# Reshaping a minibinder against a universal stress protein

The surface in question lies on a universal stress protein from an Acidimicrobiaceae bacterium, where an exposed strand edge runs between a helix and neighboring loops. A 65-residue minibinder was modelled over it. All structures and outcomes here were computed, and none was measured in an experiment.

Target sequence: MTDVKFTDFKVPHTGVVLVGTDGSDGAARAVAFAADEAKARGAKLMVAHSWFIPNFGYGSAYVAPVTDIENAAKEILDKILTQAKAEYPDLAIEGRLLEGTPGVRLCEIAEKEAEVVVIGTRGHGSFTSLLLGSVSSYVLHHSPVPVLLVRPEVDQS

Starting binder: PNFEAAIYRDANGNLYFMARRKGSGKPGILRPIDDEDEDEEELFREYEEALDSGDEEALEEFLRR

Folding the sequences together gives this model.
Amino acid sequence: MTDVKFTDFKVPHTGVVLVGTDGSDGAARAVAFAADEAKARGAKLMVAHSWFIPNFGYGSAYVAPVTDIENAAKEILDKILTQAKAEYPDLAIEGRLLEGTPGVRLCEIAEKEAEVVVIGTRGHGSFTSLLLGSVSSYVLHHSPVPVLLVRPEVDQS
Amino acid sequence: PNFEAAIYRDANGNLYFMARRKGSGKPGILRPIDDEDEDEEELFREYEEALDSGDEEALEEFLRR
């Protein structure tokens, strides 16, 4: 407990812990980790969920599928927020719905608003190597703020 | 069983193994990773062994390095 490596948490404690989620089980673990981090720092938690506008290169009839895709993404984020607020009732939690390339958008928001970015790895059950998805790899290499990379929990109990 | 761990990259690109008790509201412990000689897989393996032993001194020693 006495080593000198505590110093990176000297930034203001009223900041924002940003976590990116795709709604997967791995992302749920990242959200829980980020909530604990925000509590430890006295910061608020921002949960960001990203969605894409599909490529309409086929030129078929166009209906407002963008609205449906956005609404589905919003429902995912709202479910995550509802669960997080129930589990952490004293934590300030807000959501951010992002359109576009998830890693780029997370880094942009992090630069402006966050003191740390939390992101999960891909997949379950692989603890023998760090399997990074494209989003987590991008954030790990490009984030202008510190990054917490959360792996799936090891088998406990 | 009440601990969680992650890899922490600071703003300068230095890597740390981080661990803390879940839900405690306390800051995590950051242990530097020697990027030449330490394998993240082995670090998590050592952490899991210390955690499973139930020996808090072993876990603290691992985290103190």

At the start, the binder's first strand paired with the target's strand, through backbone hydrogen bonds from I7 to target L149 and from R9 to target V147. Binder E4, A6, M18 and R20 surrounded F33 on the target's helix, while the binder's own helix lay near target T128 and R151.

Each mutant was made from the running best and compared with it. Changes always refer to the binder.

## A5M + R9H + E41Q

The calculation strongly disfavored this mutant. No reliable pose emerged. R9 had hydrogen-bonded to the backbone of target L140, S143 and V145, a span that the shorter histidine probably could not cover, though the other changes may have contributed.

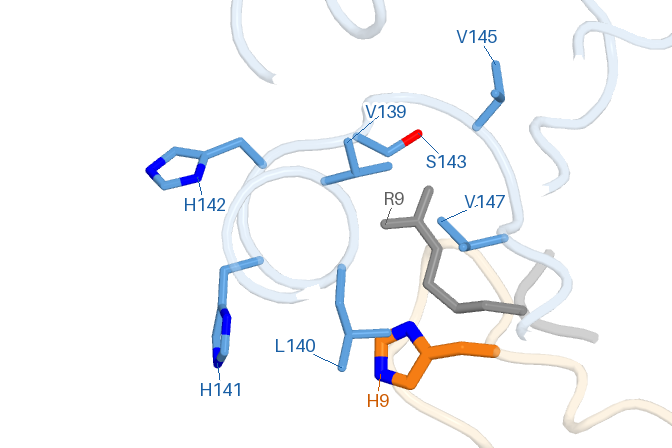
R9H near target L140, S143 and V145, with the old side chain gray, the new one orange and target residues blue. Dashes in these pictures mark polar contacts in a single prediction; the text goes by what most predictions agree on, which may be fewer bonds.

## I7R + D10K + Y16Q + M18H

This combination was also strongly disfavored, and could not be placed with confidence. I7 had sat in the paired strand and M18 against target F33, so polar replacements plausibly suited these greasy surroundings poorly.

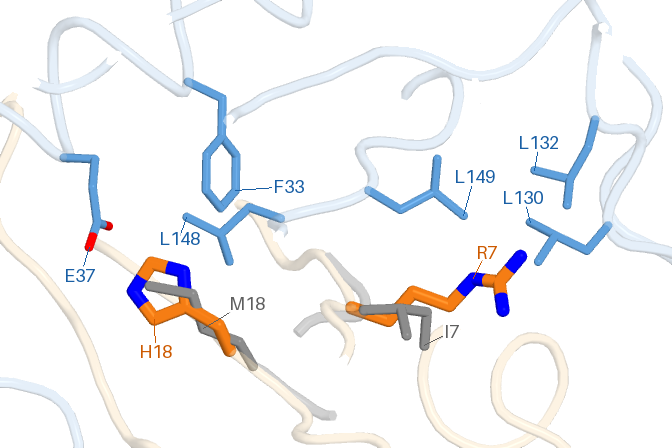
M18H and I7R, laid onto the earlier pose, near target F33, L148 and L149.

## I7V + N14R + P32E + I33F

The calculation came down heavily against these changes. The pose became uncertain. Only I7 had held a steady target contact, through its backbone, so the contacts do not explain the result.

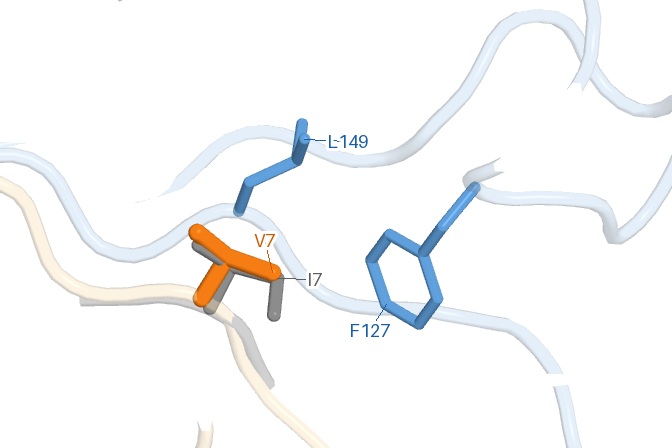
I7V beside target F127 and L149.

## E4D + P27A + F44P

This mutant was disfavored. D4 still touched target F33 and remained near the like charge of target D36. In a shifted pose, A27 met target F6, but P44 lost the phenylalanine's contact with target R151. Proline may also have strained the binder's helix.

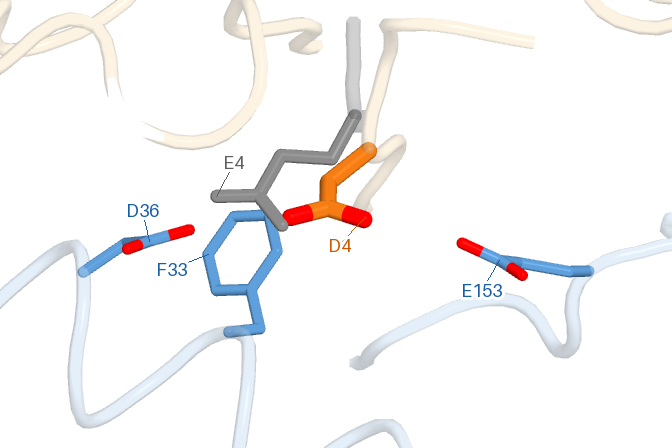
E4D near target F33, D36 and E153.

## R9K + A11L + L30V

The calculation was indifferent to this set. K9 kept the strand pairing but only one of arginine's three other backbone partners, target L140. As the pose shifted, L11 settled against target V145 and P146, perhaps offsetting that loss.

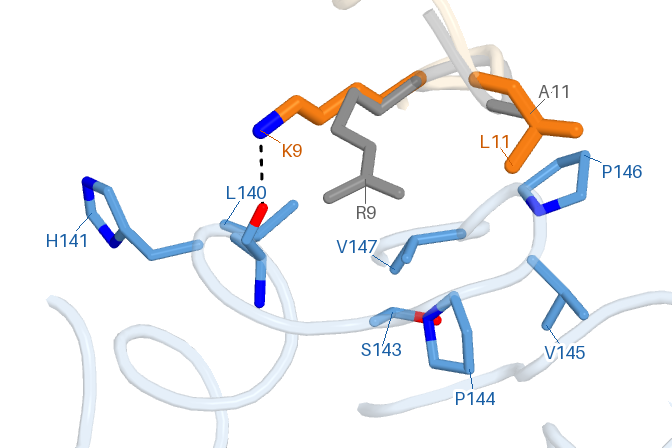
R9K and A11L along target L140, V145, P146 and V147.

## A5N + R9E + R20I + L30F

These changes were strongly disfavored. No dependable pose remained. Glutamate could not replace R9 as a donor to backbone carbonyls, and isoleucine could not reproduce R20's salt bridge with target E37. Either loss could have mattered.

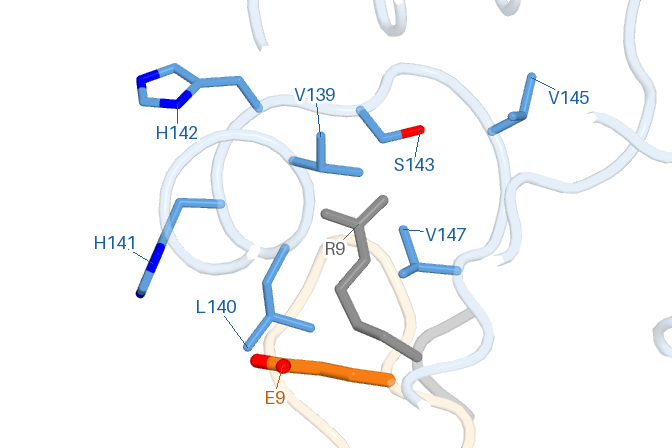
R9E, laid onto the earlier pose, near target L140, S143 and V145.

## G25P + I29M

The calculation favored this pair, which became the running best. Loop residue P25 only grazed target A40, and M29 gave up a contact with target M1. The pose shifted, bringing binder I7 and F44 onto target F127 and binder A11 onto target P146, while contacts with target R151 and V154 were lost. Proline may have stiffened the loop, but neither change was tested alone.

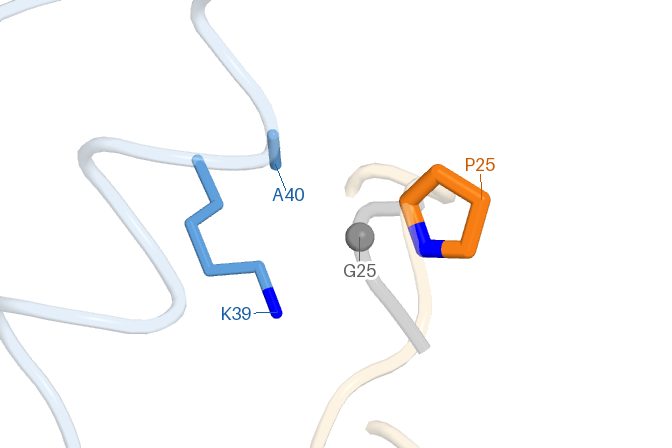
G25P near target K39 and A40.

## E4R + R9F + E48D

This mutant was strongly disfavored. R4 formed salt bridges with target D36 and E153, and D48 formed one with target R151. F9 traded arginine's side-chain hydrogen bonds for packing on target L140 and L149. However, the pose moved, and position 48 left target S126 and F127. New charge pairs were evidently not enough.

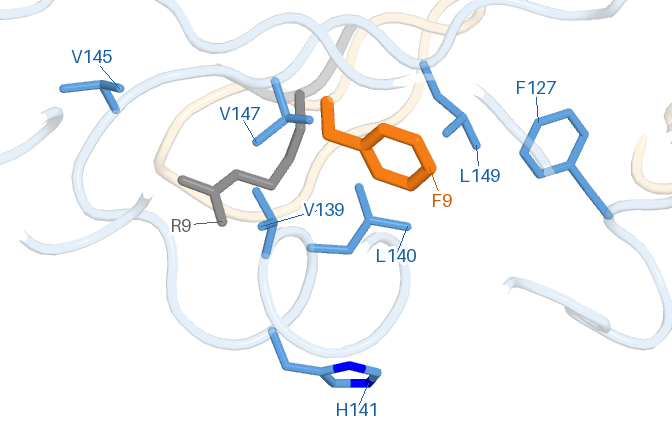
R9F among target L140, V147 and L149.

## A5T + D10F + A11T + P27M

Here too the calculation was strongly unfavorable, and it gave no trustworthy pose. A11 had rested on target P146, while the other positions touched the target lightly at most. Larger side chains may have crowded the paired strand.

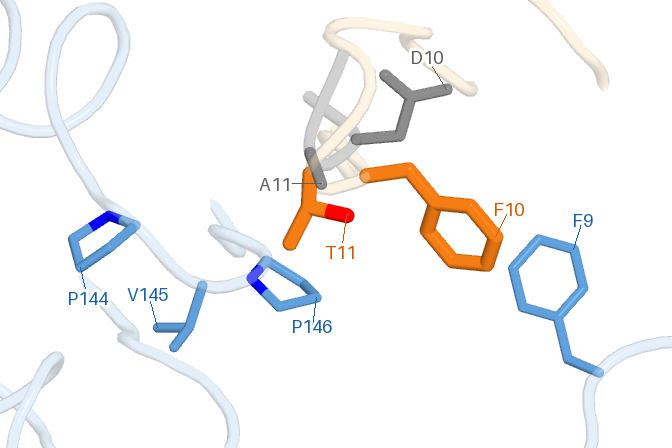
A11T and D10F near target P144, V145 and P146.

## I7L + R9F + Y47F + E48D

This combination was favored and became the running best. L7 and F47 maintained packing on target F127, and binder A5 joined them. F9 lay against target L140 and L149, a nonpolar patch suited to its ring. D48 hydrogen-bonded to the backbone of target F127 and T128 and formed a salt bridge with target R151.

R9F and E48D had also appeared in the strongly disfavored mutant with E4R. The difference therefore lay in omitting E4R, adding I7L and Y47F, or both.

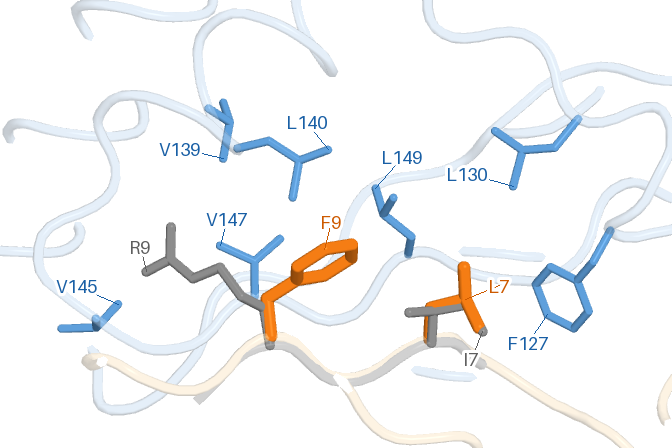
R9F and I7L against target F127, L140 and L149.

## G23N + P32K + F44Y

Favored by the calculation, this mutant took over as the running best. N23 kept glycine's backbone hydrogen bond to target D36, K32 made no steady contact, and Y44 only brushed target F127. Elsewhere, binder A6 packed on target V150, and binder R20 moved its hydrogen bond from the backbone of target F33 to that of D36. The changed residues' own contacts do not explain the gain.

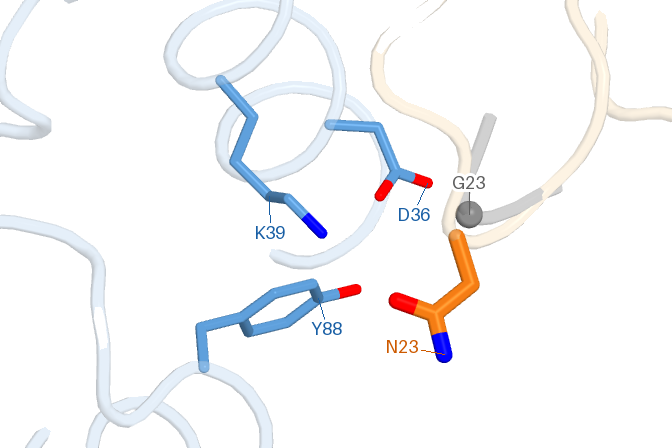
G23N near target D36, K39 and Y88.

## S24T + K26E

The calculation neither favored nor disfavored this pair. Both loop positions stayed at the fringe, near target D36, K39 and A40, which may be why even a charge reversal made little difference.

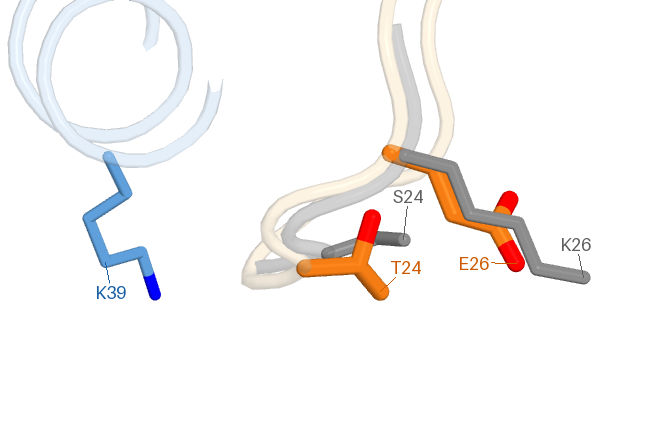
S24T and K26E near target K39.

## L7V + P25L + R45Y

These changes were strongly disfavored. V7 retained leucine's contacts, and the other two positions remained peripheral. Yet the pose shifted, binder A5 lost its backbone hydrogen bond to target R151, and binder A6 left target L148 and V150. The strand pairing seems to have frayed at one end.

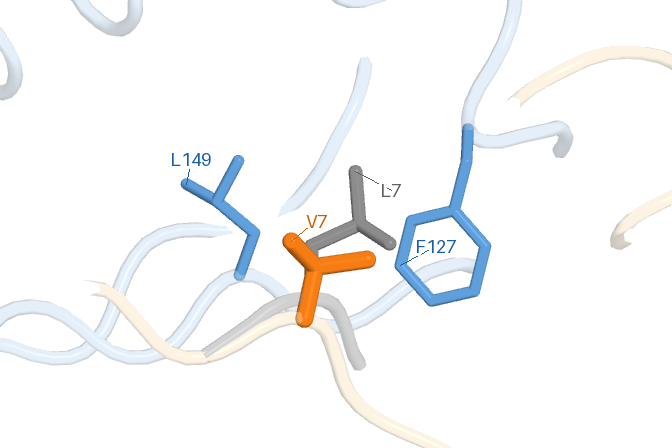
L7V beside target F127 and L149.

## F9L + M18V + K22H + P25F

The calculation disfavored this set. L9 kept its backbone pairing but no longer packed on target L140 and L149, and V18 scarcely reached target F33. Fresh contacts with target K39, from binder F25 and N23, apparently could not make up for the smaller hydrophobic side chains.

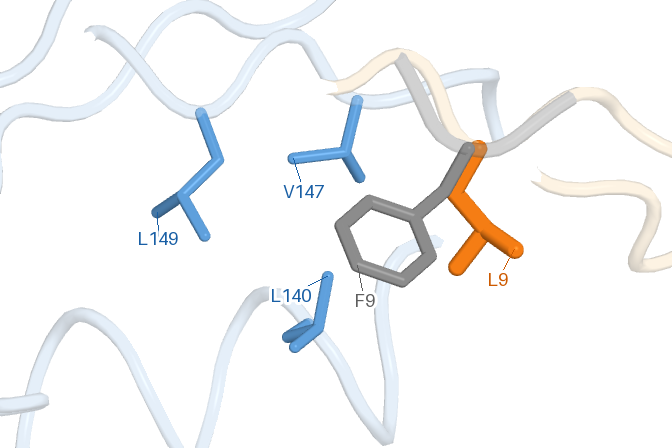
F9L near target L140, V147 and L149.

## M18I + L51Y

This pair was strongly disfavored. In a displaced pose, I18 left target F33 for the target's F6 and F9, while Y51 kept target R151 but lost F127. Branched isoleucine and bulky tyrosine may have fitted less well than the side chains they replaced.

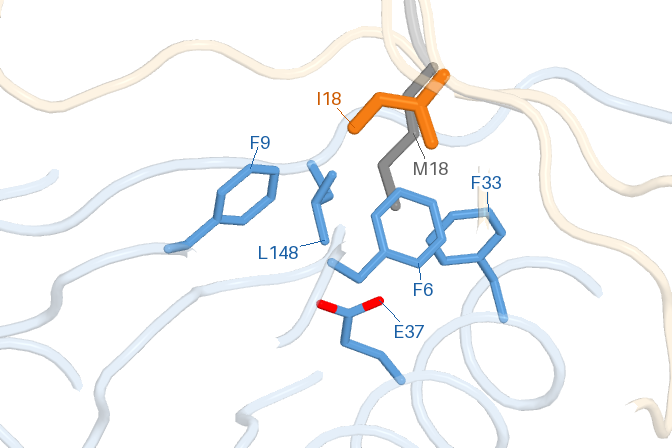
M18I with target F6, F9 and F33.

## E4H + A6K + L7Q + R20W

The calculation weighed heavily against this mutant. It yielded no credible pose. Small A6 had fitted among target F33, L148 and V150, an unlikely home for lysine. Q7 put a polar group where leucine had met target F127, and W20 could not form the salt bridge with target E37.

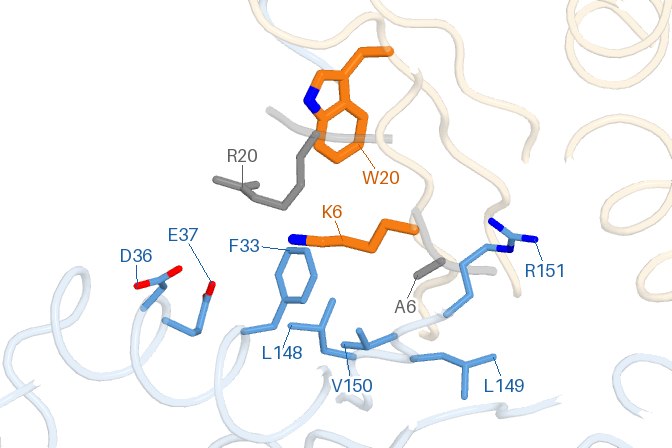
A6K and R20W near target F33, E37, L148 and V150.

## L7V + D48Y

Together these changes were strongly disfavored. Y48 merely packed on target R151, giving up aspartate's salt bridge and its hydrogen bonds to the target loop. V7 lost target F127 as the pose shifted. Every mutant with valine at position 7 had fared badly, although it was never the only change.

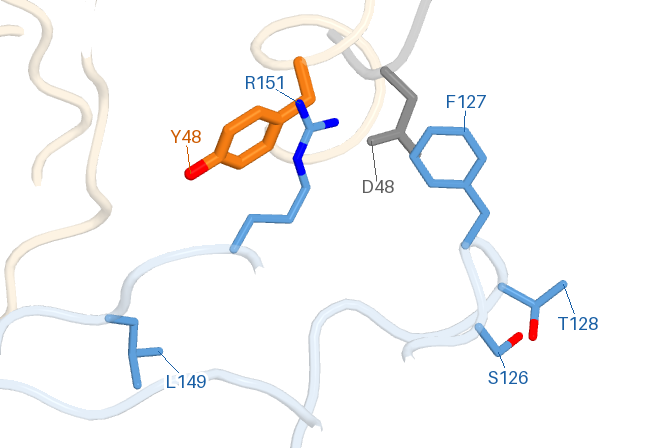
D48Y near target S126, F127, T128 and R151.

## P25V + L51Q

This mutant was disfavored by the calculation. V25 stayed marginal, while polar Q51 lost leucine's packing on target F127 and R151. The pose shifted, and binder A5 again lost its backbone bond to target R151. Weaker packing or a looser loop could have been responsible.

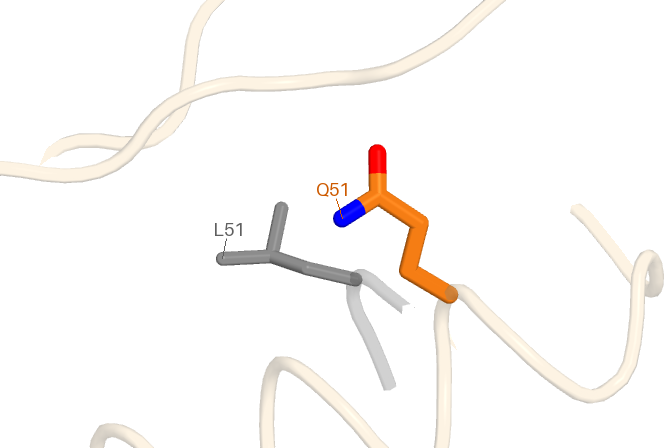
L51Q, with the old binder laid onto the new pose and no target residue close enough to draw.

## The final design

The overall best was the mutant made with G23N + P32K + F44Y, which also carried G25P + I29M and I7L + R9F + Y47F + E48D. The calculation strongly favored it over the start, and its interface was predicted with confidence.

Final binder: PNFEAALYFDANGNLYFMARRKNSPKPGMLRKIDDEDEDEEELYREFDEALDSGDEEALEEFLRR

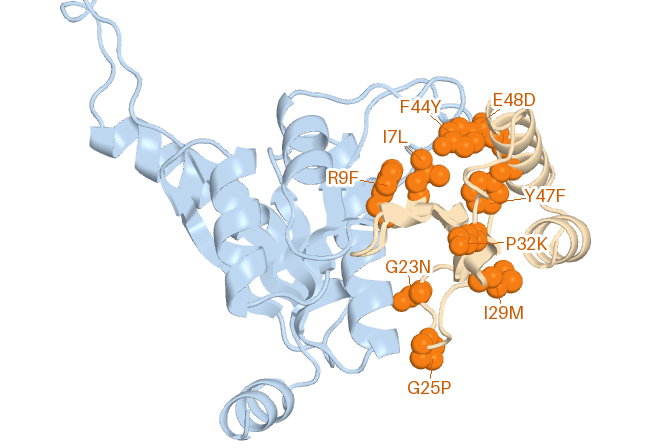
The final complex, with the target pale blue, the binder pale orange and side chains that differ from the start as orange spheres.

## What this target wants from a binder

The predictions favored a strand paired along the target's edge, with binder positions 5, 7 and 9 hydrogen-bonded to target R151, L149 and V147. Along it they favored a small alanine at 6, leucine at 7 and phenylalanine at 9 against target L140 and L149. Arginine or lysine at 9 also gave workable poses.

On one side, the favored design covered target F33 with binder A6, M18 and R20, the arginine also pairing with target E37. On the other, it surrounded target F127 with nonpolar A5, L7, F47 and L51. Acidic binder D48 and D52 paired with target R151, and D48 also hydrogen-bonded to the target loop.

Because changes came in groups, these preferences remain inferences. The predictions argued against polar residues at binder positions 6, 7, 18 and 51, branched valine at 7 or 18, and removing the charge at 20 or 48. Added salt bridges or fringe contacts did not rescue mutants that disturbed this core.